Client: The target is the plasmid maintenance system killer protein from Azospirillum: MAILSFADNRLEHLYRTEECPDIGADLRARILLALDRLNVVSHLQELKLPRSLRLSKDHREPNRFRIHVKDATWISFVWQHPDCLEVRLE

The starting minibinder is: QFLKLTPDQAFDASVKKAKPQAARAAARNGGYYRRFNVEVVIGSDYFDLLSSVPTDAEALRLAKEFARENGVPDDAIYNVFPGRPRRYRPQ

The predicted pose of the binder on its target:
Amino acid sequence: MAILSFADNRLEHLYRTEECPDIGADLRARILLALDRLNVVSHLQELKLPRSLRLSKDHREPNRFRIHVKDATWISFVWQHPDCLEVRLE
Amino acid sequence: QFLKLTPDQAFDASVKKAKPQAARAAARNGGYYRRFNVEVVIGSDYFDLLSSVPTDAEALRLAKEFARENGVPDDAIYNVFPGRPRRYRPQ
């Protein structure tokens, strides 16, 4: 349903303001689009689409998942139905 | 096969087009627009397009327009994923 918290202060700032001089416009757009998707879904299964997200489980932490942004960049989060917590870039 | 551009190139091109779209959308929609991802599916292949427009219907129309310009088959499937409403901020 919503992003309740970030574990990454710069990502949170980017989400709120859409500004981050350290990130190129293309990567910024992809990050913002992915965060918009996290903020609107109600069930984890909805993150299987679009297919480009390549939703997967992060085996290092309980109930942590990740979605692909570009190249080696992923966004990970803790799923606590219907919300996302501790969202961060990976 | 059916794209002149790679999936990454197609998405990046749509990002460039979306920038002026946001301004135009906000002007006709009370200062607001939404970021849309439209997933275009062709058999087992897929790519995404971003647009910054007020409605699902406009996002879909733009995605189909892009697809036609780039030789995507008429039977491709379009899945629309709306973002939240956002206030337009110049520059």
């Amino acid at each position: 349903m919503a992003i309740l918290s970030f574990a990454d202060n710069r990502l949170e700032h980017l989400y709120r303001t859409e500004e981050c001089p350290d990130i190129g416009a293309d990567l910024r757009a992809r990050i913002l689009l992915a965060l918009d998707r996290l903020n609107v879904v109600s069930h984890l299964q909805e993150l299987k689409l679009p297919r480009s997200l390549r939703l997967s489980k992060d085996h290092r932490e309980p109930n942590r998942f990740r979605i692909h942004v570009k190249d080696a960049t992923w966004i990970s989060f803790v799923w606590q139905h219907p919300d996302c917590l501790e969202v961060r870039l990976e | 096969q059916f794209l002149k551009l790679t999936p990454d190139q197609a998405f990046d091109a749509s990002v460039k087009k979306a920038k002026p779209q946001a301004a135009r959308a906000a002007a006709r929609n009370g200062g607001y627009y939404r970021r849309f991802n439209v997933e275009v599916v062709i058999g087992s292949d897929y790519f995404d397009l971003l647009s910054s427009v007020p409605t699902d219907a406009e996002a879909l129309r733009l995605a189909k327009e892009f697809a036609r310009e780039n030789g995507v088959p008429d039977d491709a499937i379009y899945n629309v994923f709306p973002g939240r409403p956002r206030r337009y901020r110049p520059q």

Consultant: All structures and binding effects here are computed, not measured.

Client: What happens if we change the binder's Arg35 to Lys and Pro82 to Ala?

Consultant: A large predicted loss, with no reliable binding pose. Arg35, on the first strand, formed salt bridges with target Glu18 and Asp36 and touched Leu32 and Leu33. Pro82, on the third, only grazed the target. Lysine keeps the charge, so the cause is unclear.

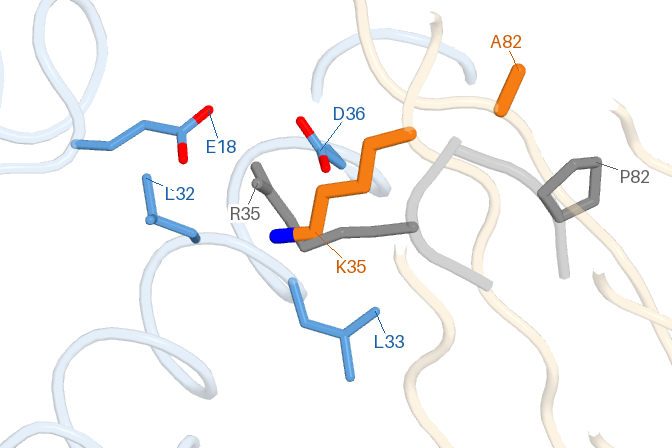
Arg35 to Lys and Pro82 to Ala near target Glu18, Leu32, Leu33 and Asp36, with old side chains gray, new ones orange and target residues blue. Each close-up shows one of several predicted models, with close polar atoms joined by dashes; the description keeps to bonds found in a majority of the models.

Client: And Phe11 to Tyr with Phe36 to Gln?

Consultant: This scores far below the starting design, again without a trustworthy pose. Phe11, on the first helix, rested against target Arg30 and Leu33, where an added hydroxyl may fit poorly. Phe36 hardly reached the target but could support the binder's fold.

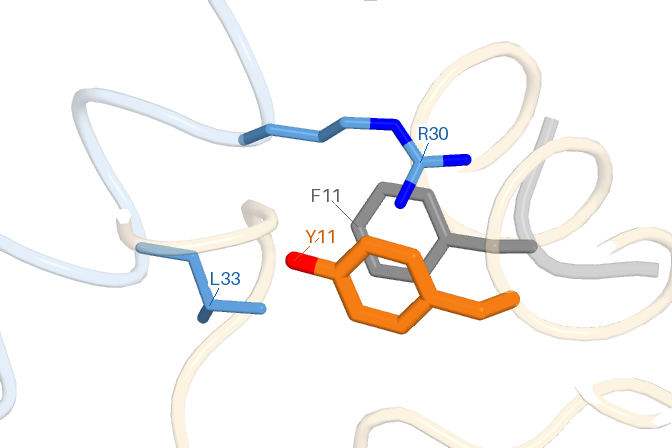
Phe11 to Tyr, overlaid on the earlier pose, with target Arg30 and Leu33.

Client: What about Tyr46 to Gln and Asp48 to Gln?

Consultant: They are expected to reduce affinity sharply. On the second strand, Tyr46 lay against target Arg51 and Ser52, and Asp48 hydrogen-bonded to Ser52. The glutamines instead touch target Pro50 and Leu33, suggesting a shifted interface.

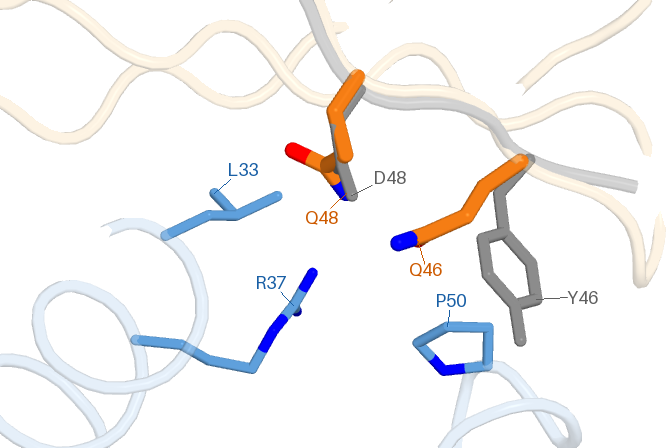
Tyr46 to Gln and Asp48 to Gln near target Leu33, Arg37 and Pro50, with the old binder overlaid on the new pose.

Client: Arg35 to Met with Asp45 to Ser?

Consultant: That is expected to enhance affinity, and becomes the working design. Met35 gives up the salt bridges but still contacts target Leu32 and Leu33, which may prefer an uncharged, oily neighbor. Position 45 makes no lasting contact, though its contribution cannot be separated.

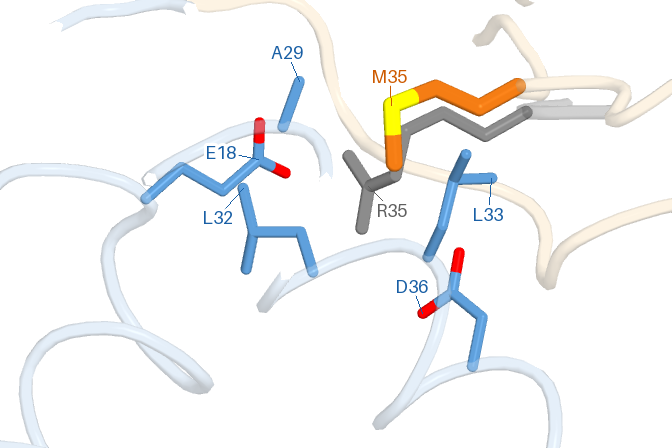
Arg35 to Met beside target Glu18, Leu32, Leu33 and Asp36.

Client: Tyr33 to Met and Asp48 to Asn?

Consultant: The predicted loss is large. Binder Tyr33, in a loop, only brushed target Glu18, and Asn48 retains the hydrogen bond to target Ser52, so these contacts explain little. Elsewhere, binder Asp12 loses its salt bridge to target Lys70.

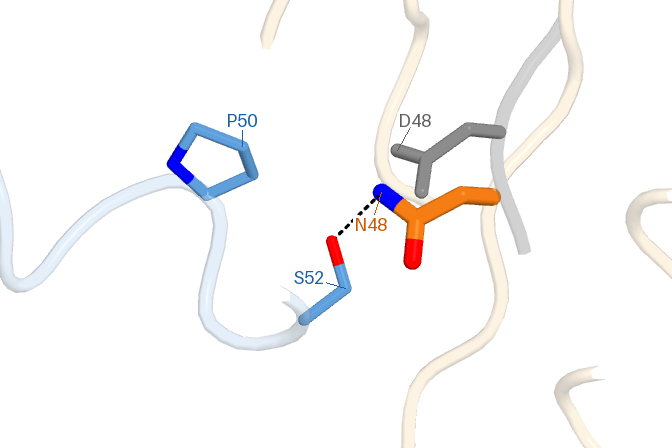
Asp48 to Asn near target Pro50 and Ser52.

Client: How do Asn37 to Leu and Val53 to Ala fare?

Consultant: They score above the working design, and both are carried forward. On the first strand, Asn37 touched target Leu33; leucine reaches Pro50 too, plausibly a better match for that nonpolar patch. Position 53 stays off the interface, but could also contribute.

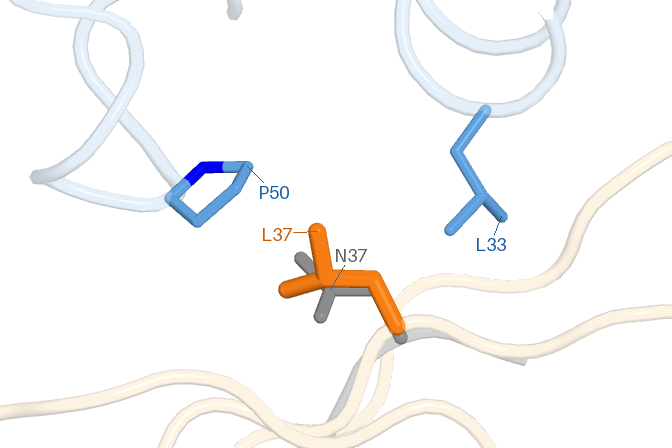
Asn37 to Leu with target Leu33 and Pro50.

Client: Pro20 to Ala with Ile77 to Glu?

Consultant: A predicted loss. Neither position, on the first helix and third strand respectively, holds a target contact. Binder Phe11 and Met35 each lose a target leucine contact, so the effect may be indirect.

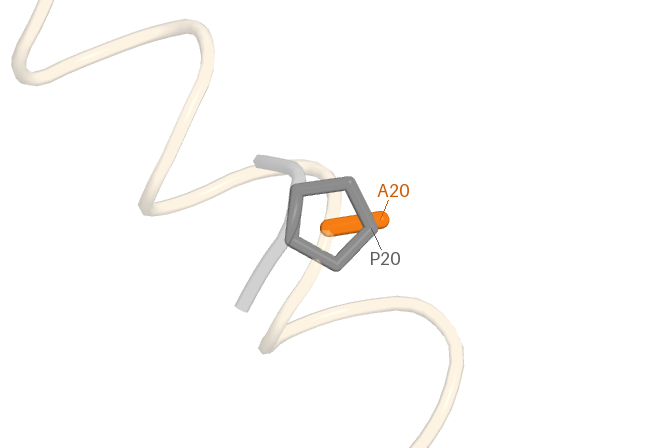
Pro20 to Ala, with no target residue close enough to draw.

Client: Suppose Arg84 goes to Lys and Arg86 to Gln?

Consultant: Expect reduced affinity. Both loop arginines formed salt bridges with target Glu18 and Asp36. Lys84 preserves its bridges but loses the hydrogen bond and packing with target Tyr15, while neutral Gln86 merely touches Glu18. Arginine's broad, charged tip probably suits this acidic patch better.

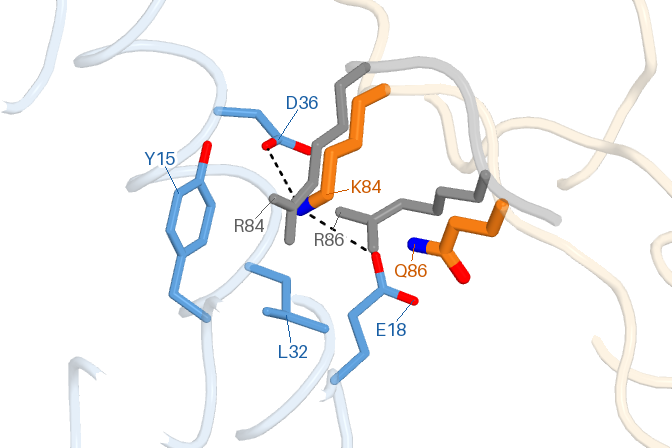
Arg84 to Lys and Arg86 to Gln near target Tyr15, Glu18 and Asp36.

Client: Tyr46 to His and Phe81 to His?

Consultant: The pair scores well below the working design. His46 scarcely reaches target Arg51. On the third strand, His81 keeps phenylalanine's contacts with target Arg37, Leu49 and Pro50, but a more polar ring may suit that surface less.

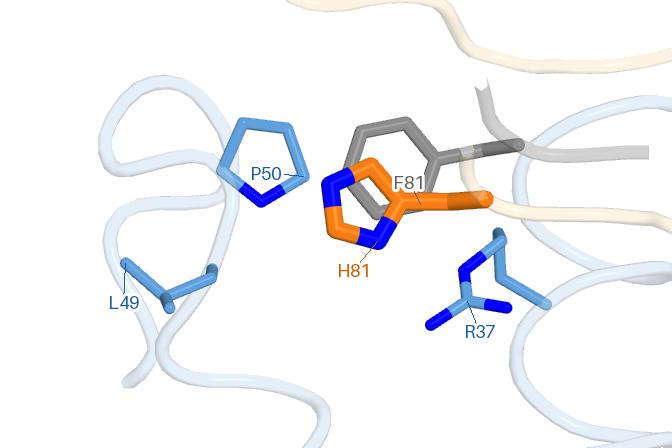
Phe81 to His against target Arg37, Leu49 and Pro50.

Client: Thr6 to Ser plus Lys64 to Arg?

Consultant: Predicted affinity is essentially unchanged. These conservative substitutions, in a loop and the second helix, make no steady target contact. Neither is kept.

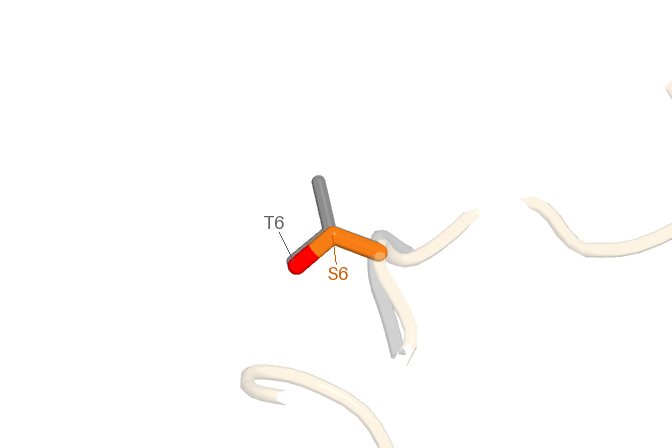
Thr6 to Ser, with no target residue in drawing range.

Client: What of Phe11 to Met and Arg86 to Asp?

Consultant: Affinity is expected to fall steeply. Phe11 spanned target Ala29, Arg30 and Leu33, whereas methionine touches only Arg30. Asp86 replaces two salt bridges with a negative charge beside target Glu18, which probably repels it.

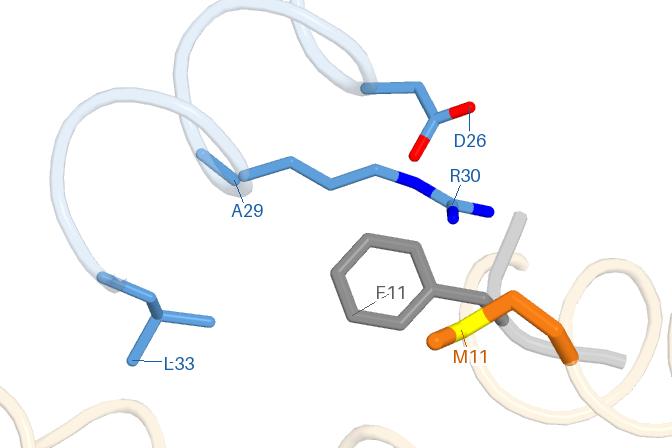
Phe11 to Met near target Ala29, Arg30 and Leu33.

Client: Pro54 to Ala with Ala57 to Glu?

Consultant: That scores about level with the working design, which stays. Both positions, in a loop and the second helix, remain off the interface.

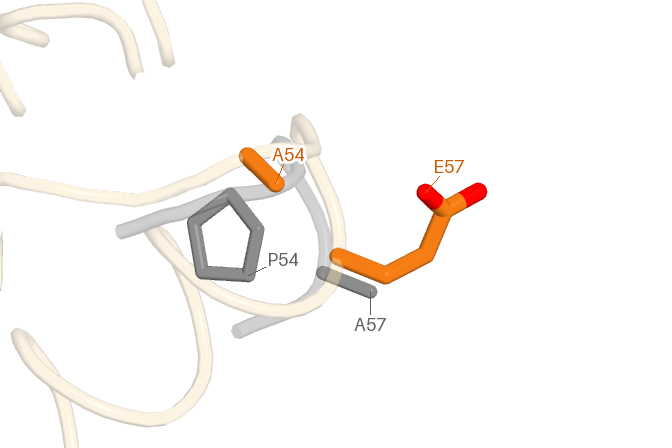
Pro54 to Ala and Ala57 to Glu, with no target residue near enough to show.

Client: Tyr46 to Asp and Asp48 to Leu?

Consultant: A large predicted loss. Asp46 takes over the hydrogen bond to target Ser52, and Leu48 leans against target Pro50 and Ser52. However, binder positions 46 and 39 both lose packing with target Arg51, which the new contacts may not repay.

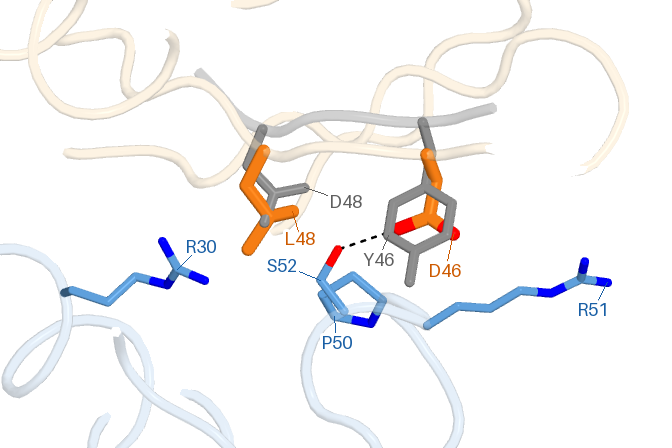
Tyr46 to Asp and Asp48 to Leu near target Pro50, Arg51 and Ser52.

Client: How about Asp8 to Asn and Asp48 to Ser?

Consultant: No real change is predicted, so neither is adopted. On the first helix, Asn8 gives up a salt bridge to target Arg30 but turns an uncomfortable like-charge approach to target Asp71 into a hydrogen bond. Ser48 loses the bond to target Ser52. These effects may cancel.

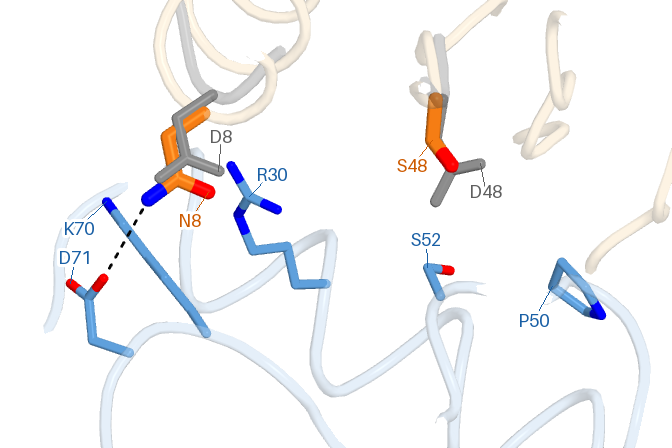
Asp8 to Asn and Asp48 to Ser with target Arg30, Ser52, Lys70 and Asp71.

Client: Glu39 to Asp with Gly83 to His?

Consultant: This scores far below the working design. Glu39, on the first strand, touched target Pro50 and held Arg51 through a salt bridge and a hydrogen bond to its backbone. Aspartate, one carbon shorter, loses all of that. His83 gains a hydrogen bond to target Asp36, but replacing a loop glycine could strain the backbone.

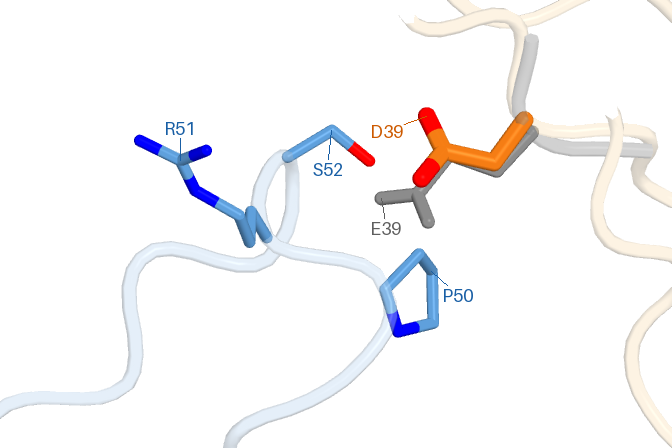
Glu39 to Asp near target Pro50, Arg51 and Ser52.

Client: Leu37 to Trp and Tyr46 to Ala?

Consultant: Predicted affinity holds about steady, and the working design stays. Trp37 keeps target Leu33 and Pro50 and adds Arg37 and Leu53, while Ala46 loses contact altogether. The larger ring may compensate for the missing tyrosine.

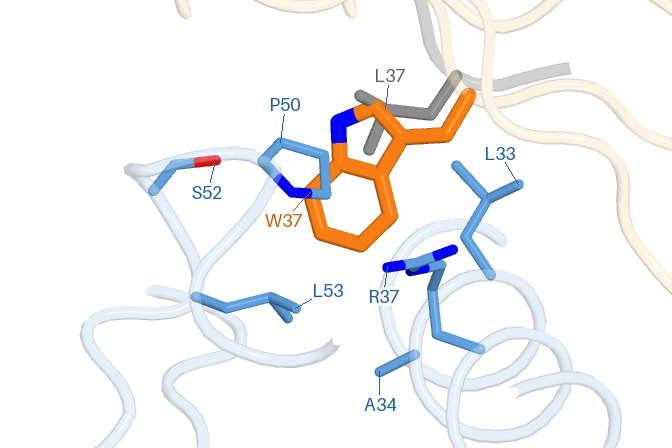
Leu37 to Trp among target Leu33, Arg37, Pro50 and Leu53.

Client: Phe36 to Leu with Leu37 to Met?

Consultant: They are expected to reduce affinity greatly, which the contacts hardly explain. Met37 still meets target Leu33 and Pro50, and position 36 remains peripheral. Perhaps the binder's strand depends on Phe36 for support.

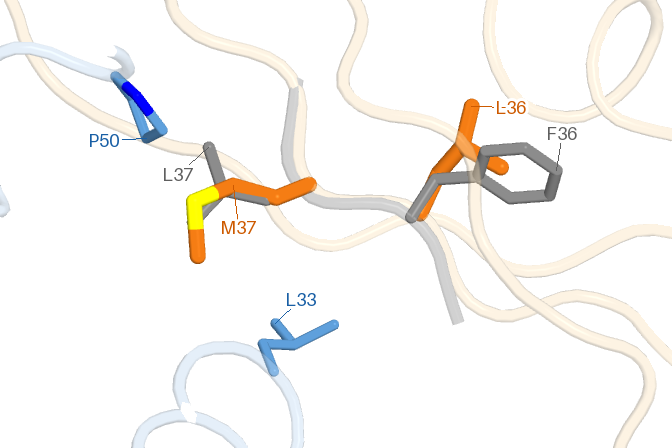
Phe36 to Leu and Leu37 to Met beside target Leu33 and Pro50.

Client: Leu37 to His and Phe81 to Val?

Consultant: The predicted loss is severe. His37 keeps leucine's contacts but brings polarity to a nonpolar patch, and the smaller Val81 no longer reaches target Leu49. Either could be responsible.

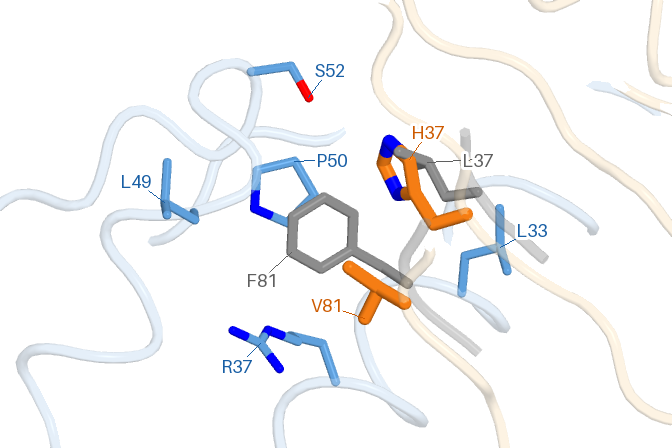
Leu37 to His and Phe81 to Val near target Leu33, Arg37, Leu49 and Pro50.

Client: And Phe11 to Leu with Arg89 to Leu?

Consultant: That scores far below the working design. Leu11 retains only target Arg30, and binder Asp8 and Asp12 lose their salt bridges to it. Position 89, in a loop, has no steady contact either way, so the missing ring seems the likelier cause.

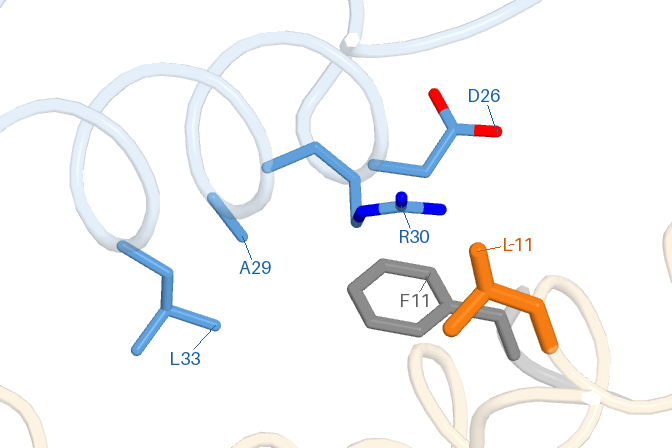
Phe11 to Leu near target Ala29, Arg30 and Leu33.

Client: Which design comes out best overall?

Consultant: The one combining Arg35 to Met, Asp45 to Ser, Asn37 to Leu and Val53 to Ala. It scores far above the start, with a confidently predicted interface.

Its sequence is: QFLKLTPDQAFDASVKKAKPQAARAAARNGGYYRMFLVEVVIGSSYFDLLSSAPTDAEALRLAKEFARENGVPDDAIYNVFPGRPRRYRPQ

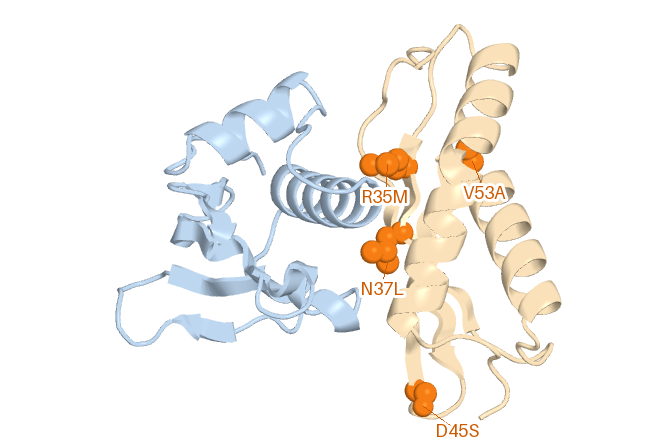
The final complex, with the target pale blue, the binder pale orange and side chains that differ from the start as orange spheres.

Client: So what does this target want from a binder?

Consultant: The predictions favor nonpolar cover over target Leu32, Leu33, Leu49 and Pro50, supplied by binder Phe11, Met35, Leu37 and Phe81. Tryptophan at 37 is tolerated alongside Ala46.

Around that center, they favor complementary charges with enough reach: binder Glu39 for target Arg51, binder Arg84 and Arg86 for target Glu18 and Asp36, and binder Asp12 for target Arg30 and Lys70. Binder Tyr46 and Asp48 engage target Ser52, though each can be replaced in some combinations.

They argue against replacing Phe11 or Phe36, shrinking Phe81, putting histidine at 37 or 81, shortening Glu39, or placing an acid at 86. Because every substitution came paired with another, these preferences for individual positions remain inferences.